# Mutations in a nanobody directed at a Duganella toxin-domain protein

Target sequence: MAEKASGWPVTGGSGPAAGIIGITDTTSVRALCRYYPPGNGVEFVYVPSARQFVTGRPSICSFNGSPHQQLAHSINAVHSYVLGGMLQRGPHGEFLTNEQSGHYGQNWTNFYRHFLPKWLAEMTGLAVRHQSWEAK

Starting nanobody (VHH): QVQLVESGGGLVQAGGSLRLSCAASGYTSSIKPMGWYRQAPGKERELVAGIIIPSGETYYADSVKGRFTISRDNAKNTVYLQMNSLKPEDTAVYYCAAETIIPGPRSYWGQGTQVTVSS

In silico complex, binder last:
């Protein structure tokens, strides 16, 4: 069931920043469904209060911060309650999310561990598996 | 600090309905999600339903979807769980829970209310 994406969707109209993919008022859920992050995954941020999920790397990185902070900045979410992690695709095309974010990983709670996979699966129609971050 | 008080539990026949209430007090302006957990004897506590403030996004465990509805009274910092078509398997202590983000994520719990569904 997995689909591959070209990476960096262009939505029709004003958007928060070029080079991001996700669920926002200016991005396409279809593009997210087709997106296969390179390597061992790509950063994502989730903003529950705004119903936003974004991944990718902004094509202009003027903000001096971590990749997660740059993502949050690109959608003007630096003052929001932000959850962060890494996004991968599994062998059956499911989304794999975790909590690996130095800046936003500590914000995960049991509510959001349940909310994200259910909400993301509803929005995309794809299975989602979430793995809690255990820092050492 | 936040205090949560549940009410509305009781004994009900299978197929019946109950409505649980959870009133929040204290520093309630910082509450982001609220919801309900339940714990039956010999089982782990499970998240049953939740709602995120202010978006209103809801969550339901698969076992209650379609039968239970969570809602919030915006004026009263009160969350409700309407439980319809109750089954004996729904018998548990139901706990209200809330989370705040200031100064960092914290969880708050009510004392629990018993729901017993007889066959």
């Amino acid at each position: 069931m997995a689909e591959k994406a070209s990476g960096w969707p262009v939505t029709g109209g004003s958007g928060p920043a070029a080079g991001i993919i996700g669920i926002t008022d200016t991005t396409s859920v279809r593009a997210l469904c087709r997106y296969y992050p390179p390597g061992n995954g790509v950063e994502f941020v989730y903003v529950p209060s705004a119903r936003q999920f974004v991944t990718g790397r902004p094509s202009i990185c003027s903000f001096n911060g971590s990749p997660h902070q740059q993502l949050a900045h690109s959608i003007n979410a630096v003052h929001s309650y932000v959850l962060g992690g890494m996004l991968q695709r599994g062998p059956h095309g499911e989304f794999l999310t975790n909590e690996q974010s130095g800046h936003y990983g500590q914000n995960w709670t049991n509510f959001y561990r349940h909310f994200l996979p259910k909400w993301l699966a509803e929005m995309t129609g794809l299975a989602v598996r979430h793995q809690s971050w255990e820092a050492k | 600090q936040v205090q949560l008080v549940e009410s509305g539990g009781g004994l009900v026949q299978a197929g019946g309905s109950l409505r649980l209430s959870c009133a929040a007090s204290g520093y309630t302006s910082s509450i982001k999600p609220m919801g309900w957990y339940r714990q039956a004897p010999g089982k782990e506590r499970e998240l049953v339903a939740g709602i995120i403030i202010p978006s209103g996004e809801t969550y339901y465990a698969d076992s209650v979807k379609g039968r239970f509805t969570i809602s919030r009274d915006n004026a009263k910092n009160t969350v409700y769980l309407q439980m319809n078509s109750l089954k004996p398997e729904d018998t548990a202590v139901y706990y209200c829970a809330a989370e705040t983000i200031i100064p960092g994520p914290r969880s708050y719990w009510g004392q629990g209310t018993q729901v017993t569904v007889s066959s």

The target was a bacterial toxin 43 domain-containing protein from an unclassified Duganella, possibly a single domain of it. Residues were numbered sequentially along each chain, without an antibody scheme. All structures and outcomes were model predictions, and experiments might show different effects on binding.

The site centred on a helical stretch of the target containing Phe111, Tyr112, His114, Phe115 and Lys118. Loop residues Tyr81 and Thr109 and strand residue Arg51 lay around it. The nanobody engaged this surface with all three CDR loops and with framework residues Tyr37 and Leu47. Each mutant was compared with its parent, the best design up to that point. All mutations were in the nanobody.

## Pro54 to Ala, Glu57 to Ser, Glu99 to Asp and Arg106 to Gln

This mutant came out behind the starting design in the prediction. In CDR2, Ala54 rested against target Ser49, while Ser57 replaced a salt bridge to target Arg51 with a hydrogen bond and traded contact with Trp119 for Phe115. In CDR3, the shorter Asp99 kept its hydrogen bond to target Thr109 but no longer reached Phe111. Position 106 had no steady contact in either form. Nanobody Tyr37 and Ala97 also left Phe111, although Ile52 gained it. No single mutation could be blamed.

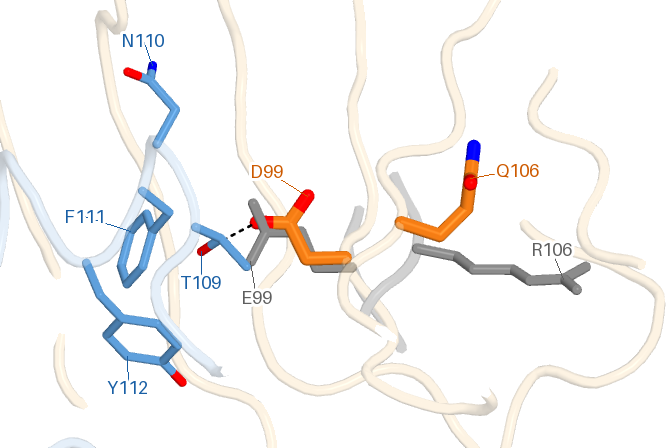
Glu99 to Asp and Arg106 to Gln are shown with target Thr109, Asn110, Phe111 and Tyr112, with old side chains gray, new ones orange and target residues blue. In every panel, a dashed line is a polar contact in that particular model; the text follows the consensus of the predictions, so the two can differ.

## Tyr59 to His

The modelled interaction became much weaker. In the parent, this CDR2 tyrosine lay against target His114, Phe115 and Lys118, whereas the mutant could not be placed reliably. The smaller, more polar histidine ring probably covered that surface less well.

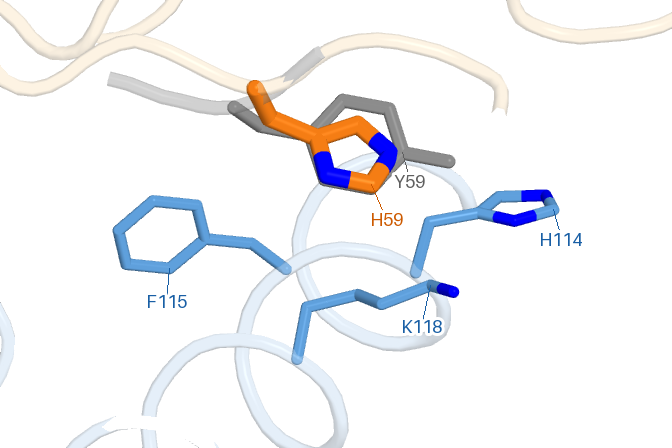
Tyr59 to His is shown with target His114, Phe115 and Lys118.

## Ser55 to Arg

Arginine at this CDR2 position was predicted to be harmful. Serine had only grazed target Pro48 and Arg51. Arginine formed a hydrogen bond to the target's Ser49 backbone but also lay against Arg51, and repulsion between the positive charges may have outweighed the new bond.

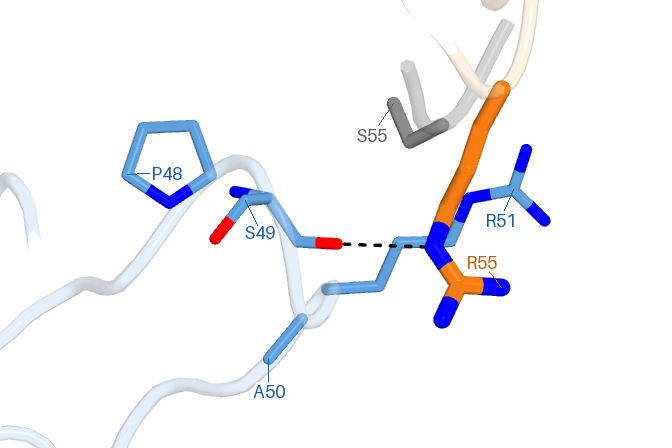
Ser55 to Arg is shown with target Pro48, Ser49, Ala50 and Arg51.

## Gly35 to Arg

This mutant fell far behind in the prediction. Gly35, in CDR1, had been just within reach of target Phe111, and with arginine the complex had no dependable arrangement. There was probably little room for a long, charged side chain beside that ring.

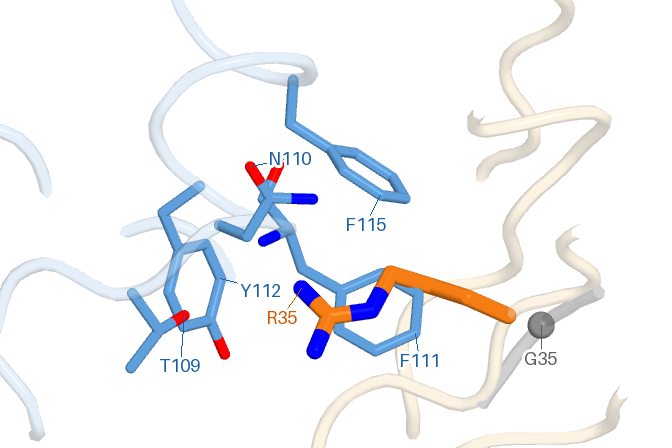
Gly35 to Arg, overlaid on the parent's pose, is shown with target Thr109, Asn110, Phe111, Tyr112 and Phe115.

## Pro105 to Tyr

Tyrosine here was predicted to be very harmful. The CDR3 proline had sat against target Asn107 and Thr109, and the mutant's position on the target was uncertain. A large aromatic ring may not have fitted where the compact proline did.

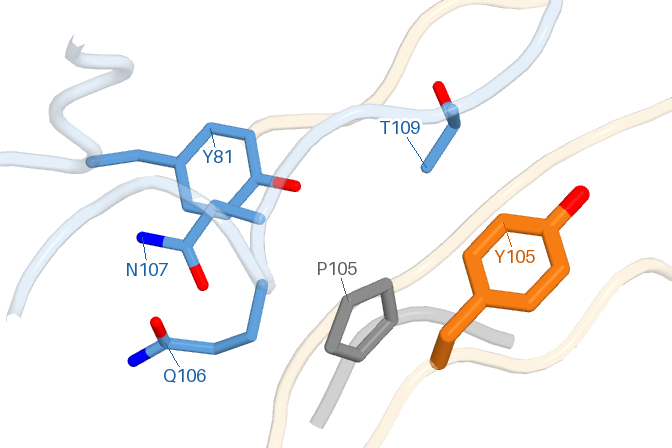
Pro105 to Tyr, overlaid on the parent's pose, is shown with target Tyr81, Gln106, Asn107 and Thr109.

## Pro33 to Lys

The mutation greatly weakened the modelled interaction. Pro33, in CDR1, had nestled against target Phe111 and Tyr112, but no reliable complex emerged with lysine. Its length and charge were probably ill suited to this aromatic patch.

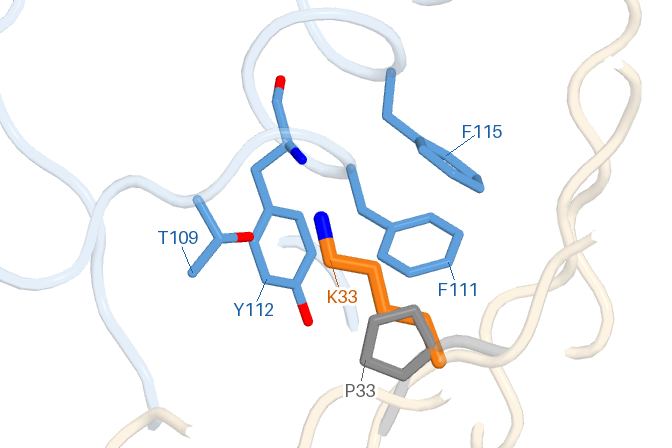
Pro33 to Lys, overlaid on the parent's pose, is shown with target Thr109, Phe111, Tyr112 and Phe115.

## Ile52 to Met

The methionine mutant came out behind in the prediction. It retained this CDR2 position's contacts with target Tyr112 and Phe115 and added Phe111, while nanobody Glu99 gained a hydrogen bond to the target's Asn110 backbone. However, nanobody Pro33 lost Tyr112, and Tyr37 lost its hydrogen bond to Asn110. The longer, more flexible side chain may have unsettled the fit of its neighbours.

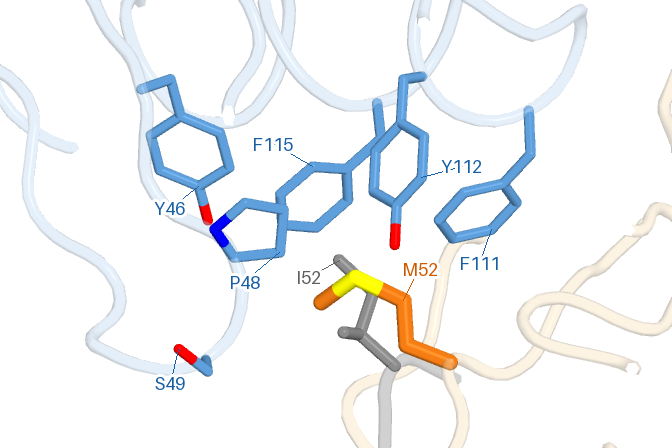
Ile52 to Met is shown with target Pro48, Ser49, Phe111, Tyr112 and Phe115.

## Ser55 to Thr

The modelled interaction got stronger, and this mutant became the parent. Where serine had made only glancing contact, threonine settled against target Ser49 and Arg51. Its extra methyl group plausibly filled a small gap without bringing the positive charge that arginine had.

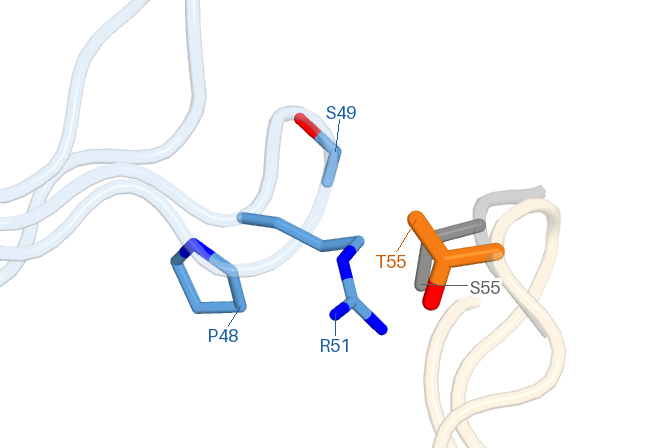
Ser55 to Thr is shown with target Pro48, Ser49 and Arg51.

## Pro54 to Ala

Made alone, this mutation was predicted to be harmless but offered no gain, so it was not kept. Proline had only brushed target Ser49, and alanine made no lasting contact, consistent with a peripheral position.

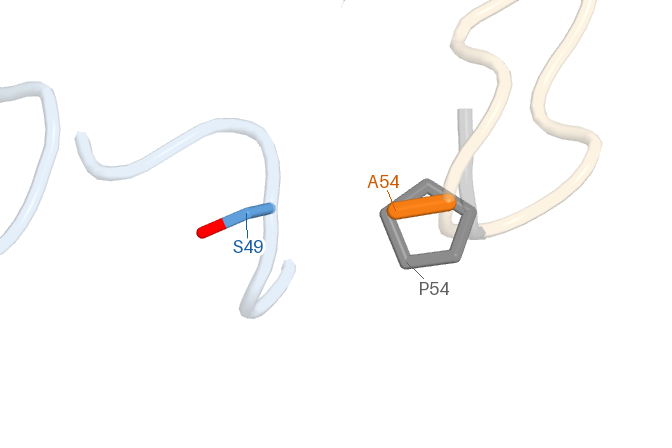
Pro54 to Ala is shown with target Ser49.

## Gly50 to His

Histidine left the design far behind its parent in the prediction. This CDR2 glycine had lightly touched target Phe111 and Phe115, and the mutant had no trustworthy placement. The light contact probably reflected a narrow space that could not take a ring.

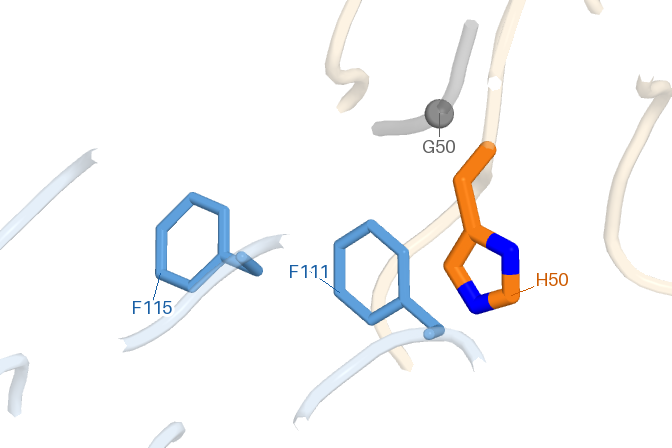
Gly50 to His is shown with target Phe111 and Phe115.

## Gly35 to Leu, Gly50 to Pro, Glu57 to Tyr and Thr58 to Val

Together these mutations were predicted to be very harmful, and the complex could not be modelled with confidence. Both glycines beside target Phe111 were replaced, and tyrosine removed the charge that had paired with target Arg51. Thr58 had bonded to target Lys118 through its backbone, which valine could in principle also do. Crowding at the glycines was a plausible cause, but the effects were not separable.

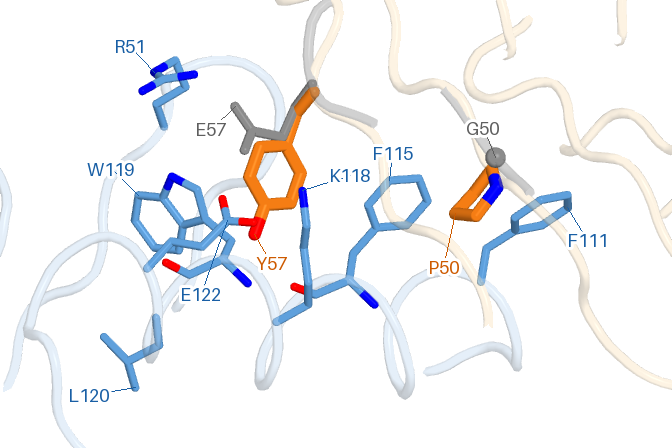
Glu57 to Tyr and Gly50 to Pro, overlaid on the parent's pose, are shown with target Arg51, Phe111, Phe115, Lys118 and Glu122.

## Pro33 to Val

Valine was predicted to be helpful and was carried forward with Thr55. Like proline, it lay against target Phe111 and Tyr112. Nearby, nanobody Ile52 gained Phe111, while Glu57 moved against Arg51 and Phe115 and away from the like-charged target Glu122. Nanobody Tyr37 and Ala97 lost Phe111. These mixed shifts did not clearly explain the gain, but a compact, nonpolar residue appeared to suit the patch, unlike lysine.

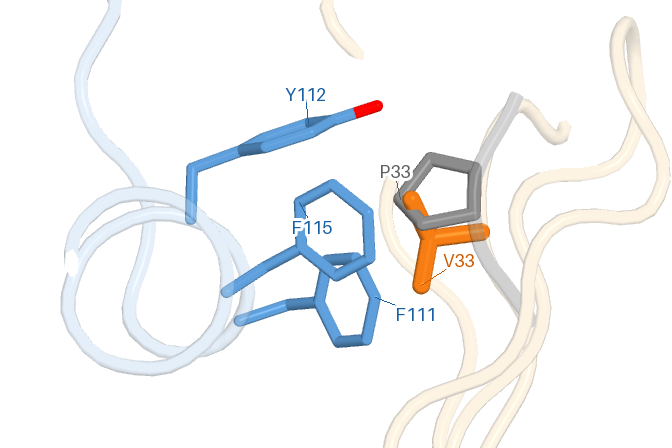
Pro33 to Val is shown with target Phe111, Tyr112 and Phe115.

## Ser107 to Thr

The modelled interaction was essentially unchanged, and the parent was retained. Neither residue at this CDR3 position made steady contact with the target, so the added methyl group presumably had nothing to engage.

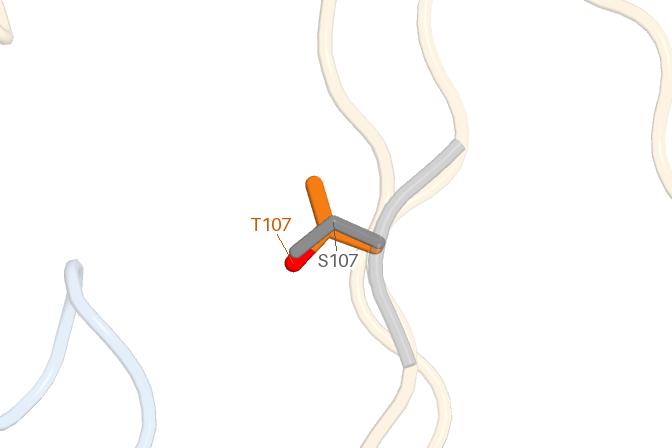
Ser107 to Thr is shown, with no target residue near enough to be drawn.

## Tyr59 to Ser

Serine made the modelled interaction far weaker. In this parent, Tyr59 spanned target Phe111, His114, Phe115 and Lys118, and the mutant could not be positioned reliably. Removing the ring probably left much of that helical face uncovered.

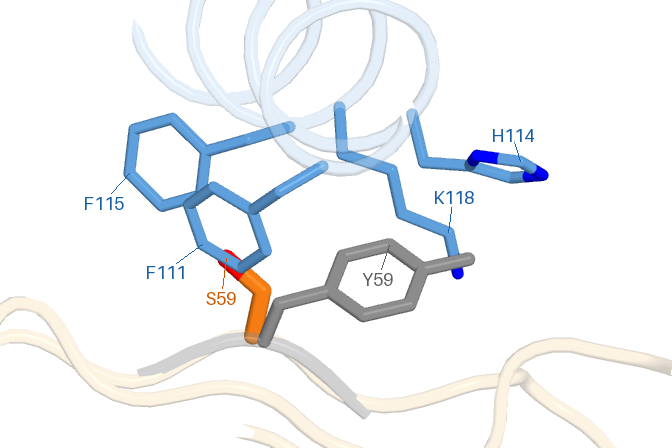
Tyr59 to Ser, overlaid on the parent's pose, is shown with target Phe111, His114, Phe115 and Lys118.

## Gly50 to Glu

This mutation was predicted to be very harmful. Glycine had skimmed target Phe111, while glutamate gave no dependable complex. The matching result with histidine suggested a lack of space, perhaps compounded here by burying a charge.

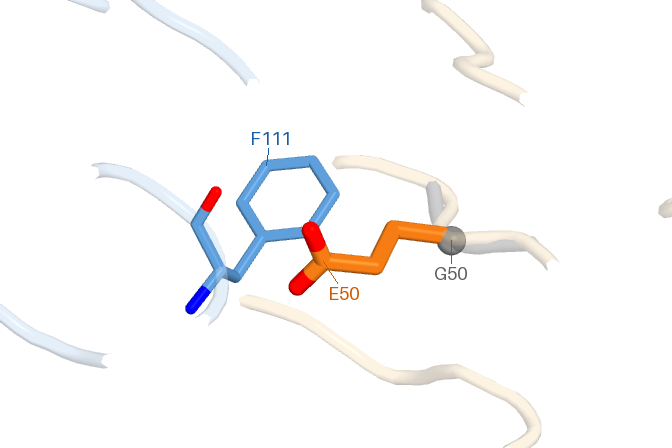
Gly50 to Glu, overlaid on the parent's pose, is shown with target Phe111.

## Val33 to Thr, Gly50 to Leu, Glu57 to Asp and Tyr59 to Ile

The combination came out far behind in the prediction, and its placement was uncertain. Threonine introduced a hydroxyl where valine had met target Phe111 and Tyr112, and aspartate shortened the acid facing target Arg51. The other mutations altered Gly50 and Tyr59, where single replacements had already fared badly. That made them likely contributors, although none was isolated.

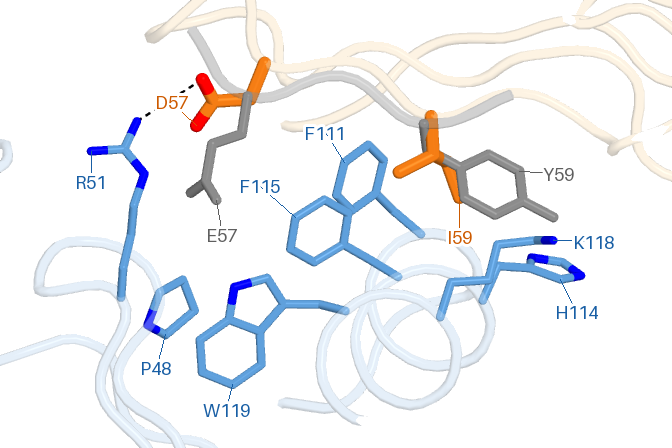
Tyr59 to Ile and Glu57 to Asp are shown with target Arg51, Phe111, His114, Phe115 and Lys118.

## Tyr59 to Trp

The modelled interaction was much weaker with tryptophan. It nevertheless kept tyrosine's contacts with target Phe111, His114, Phe115 and Lys118, and added a hydrogen bond to the His114 backbone. The contacts did not explain the loss. Since smaller and larger residues both fared poorly, the position may have needed tyrosine's particular shape.

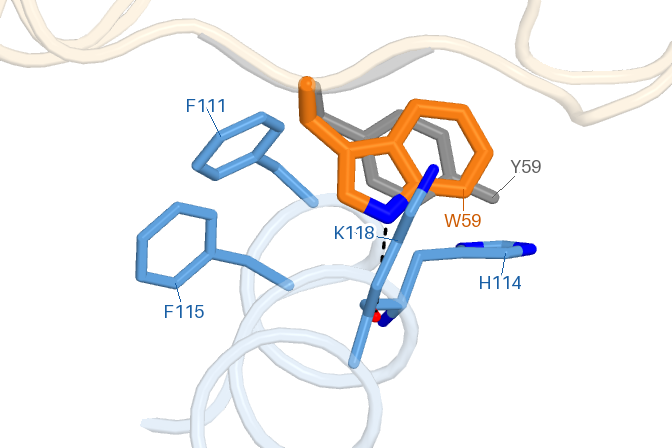
Tyr59 to Trp is shown with target Phe111, His114, Phe115 and Lys118.

## Glu57 to Asp, Thr100 to Val, Gly104 to Arg and Pro105 to Val

This mutant came out ahead in the prediction, and all its mutations were kept. Asp57 preserved the salt bridge to target Arg51 and the contact with Phe115. In CDR3, Arg104 formed a hydrogen bond to target Gln106, where glycine had made no steady contact. Val105 rested on target Thr109, whereas the parent's proline had touched Asn107. Position 100 remained without a steady partner, and nanobody Glu99 lost a hydrogen bond to the target's Phe111 backbone. The new bond to Gln106 may have helped, but the gain could be assigned only to the set.

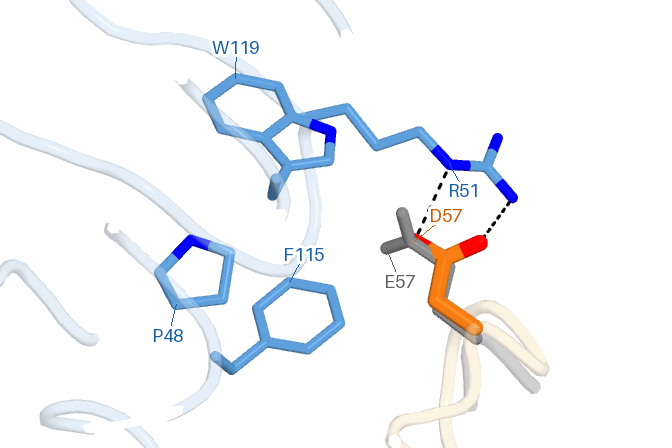
Glu57 to Asp is shown with target Pro48, Arg51, Phe115 and Trp119.

## The resulting design

The best design carried Val33, Thr55, Asp57, Val100, Arg104 and Val105. It came out far ahead of the starting nanobody in the prediction, with a confidently modelled interface.

Final sequence: QVQLVESGGGLVQAGGSLRLSCAASGYTSSIKVMGWYRQAPGKERELVAGIIIPTGDTYYADSVKGRFTISRDNAKNTVYLQMNSLKPEDTAVYYCAAEVIIPRVRSYWGQGTQVTVSS

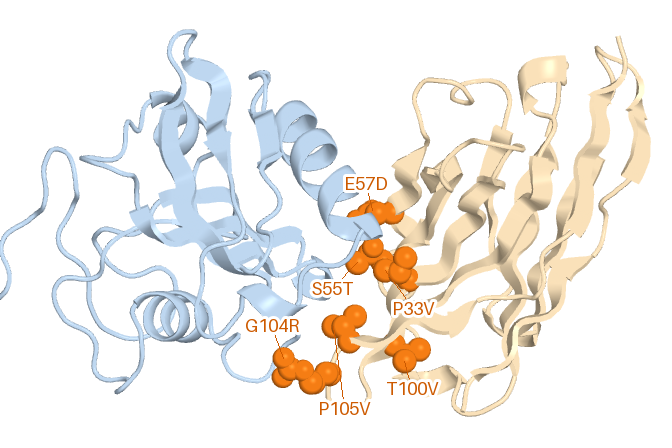
The final complex is shown with the target pale blue, the nanobody pale orange and the side chains that differ from the start as orange spheres.

## What the predictions favored at this site

The predictions favored close, largely nonpolar coverage of target Phe111, Tyr112, His114 and Phe115, supplied by nanobody Val33, Leu47, Ile52 and Tyr59. Position 33 suited a compact nonpolar residue, isoleucine outperformed methionine at 52, and no replacement tried matched tyrosine at 59. Glycine was favored at 35 and 50, probably because it left room for the target's rings.

Polar contacts surrounded this core. The favored designs held an acid at nanobody position 57 against target Arg51, with the small, neutral Thr55 beside it. Nanobody Tyr37 and Glu99 formed hydrogen bonds to target Asn110 and Thr109, and Ile101 lay against Tyr81. In the final model, target Lys118 paired with nanobody Asp62 and bonded to the Tyr60 backbone, although the like-charged Lys65 was close. Nanobody Arg104 and Val105 met target Gln106 and Thr109, but were supported only as part of a combination.

The predictions argued against side chains at the two glycines, a long charged residue at 33, a positive charge at 55 beside target Arg51, and a bulky ring at 105. Added contacts alone did not ensure a stronger modelled interaction, as Arg55, Met52 and Trp59 showed.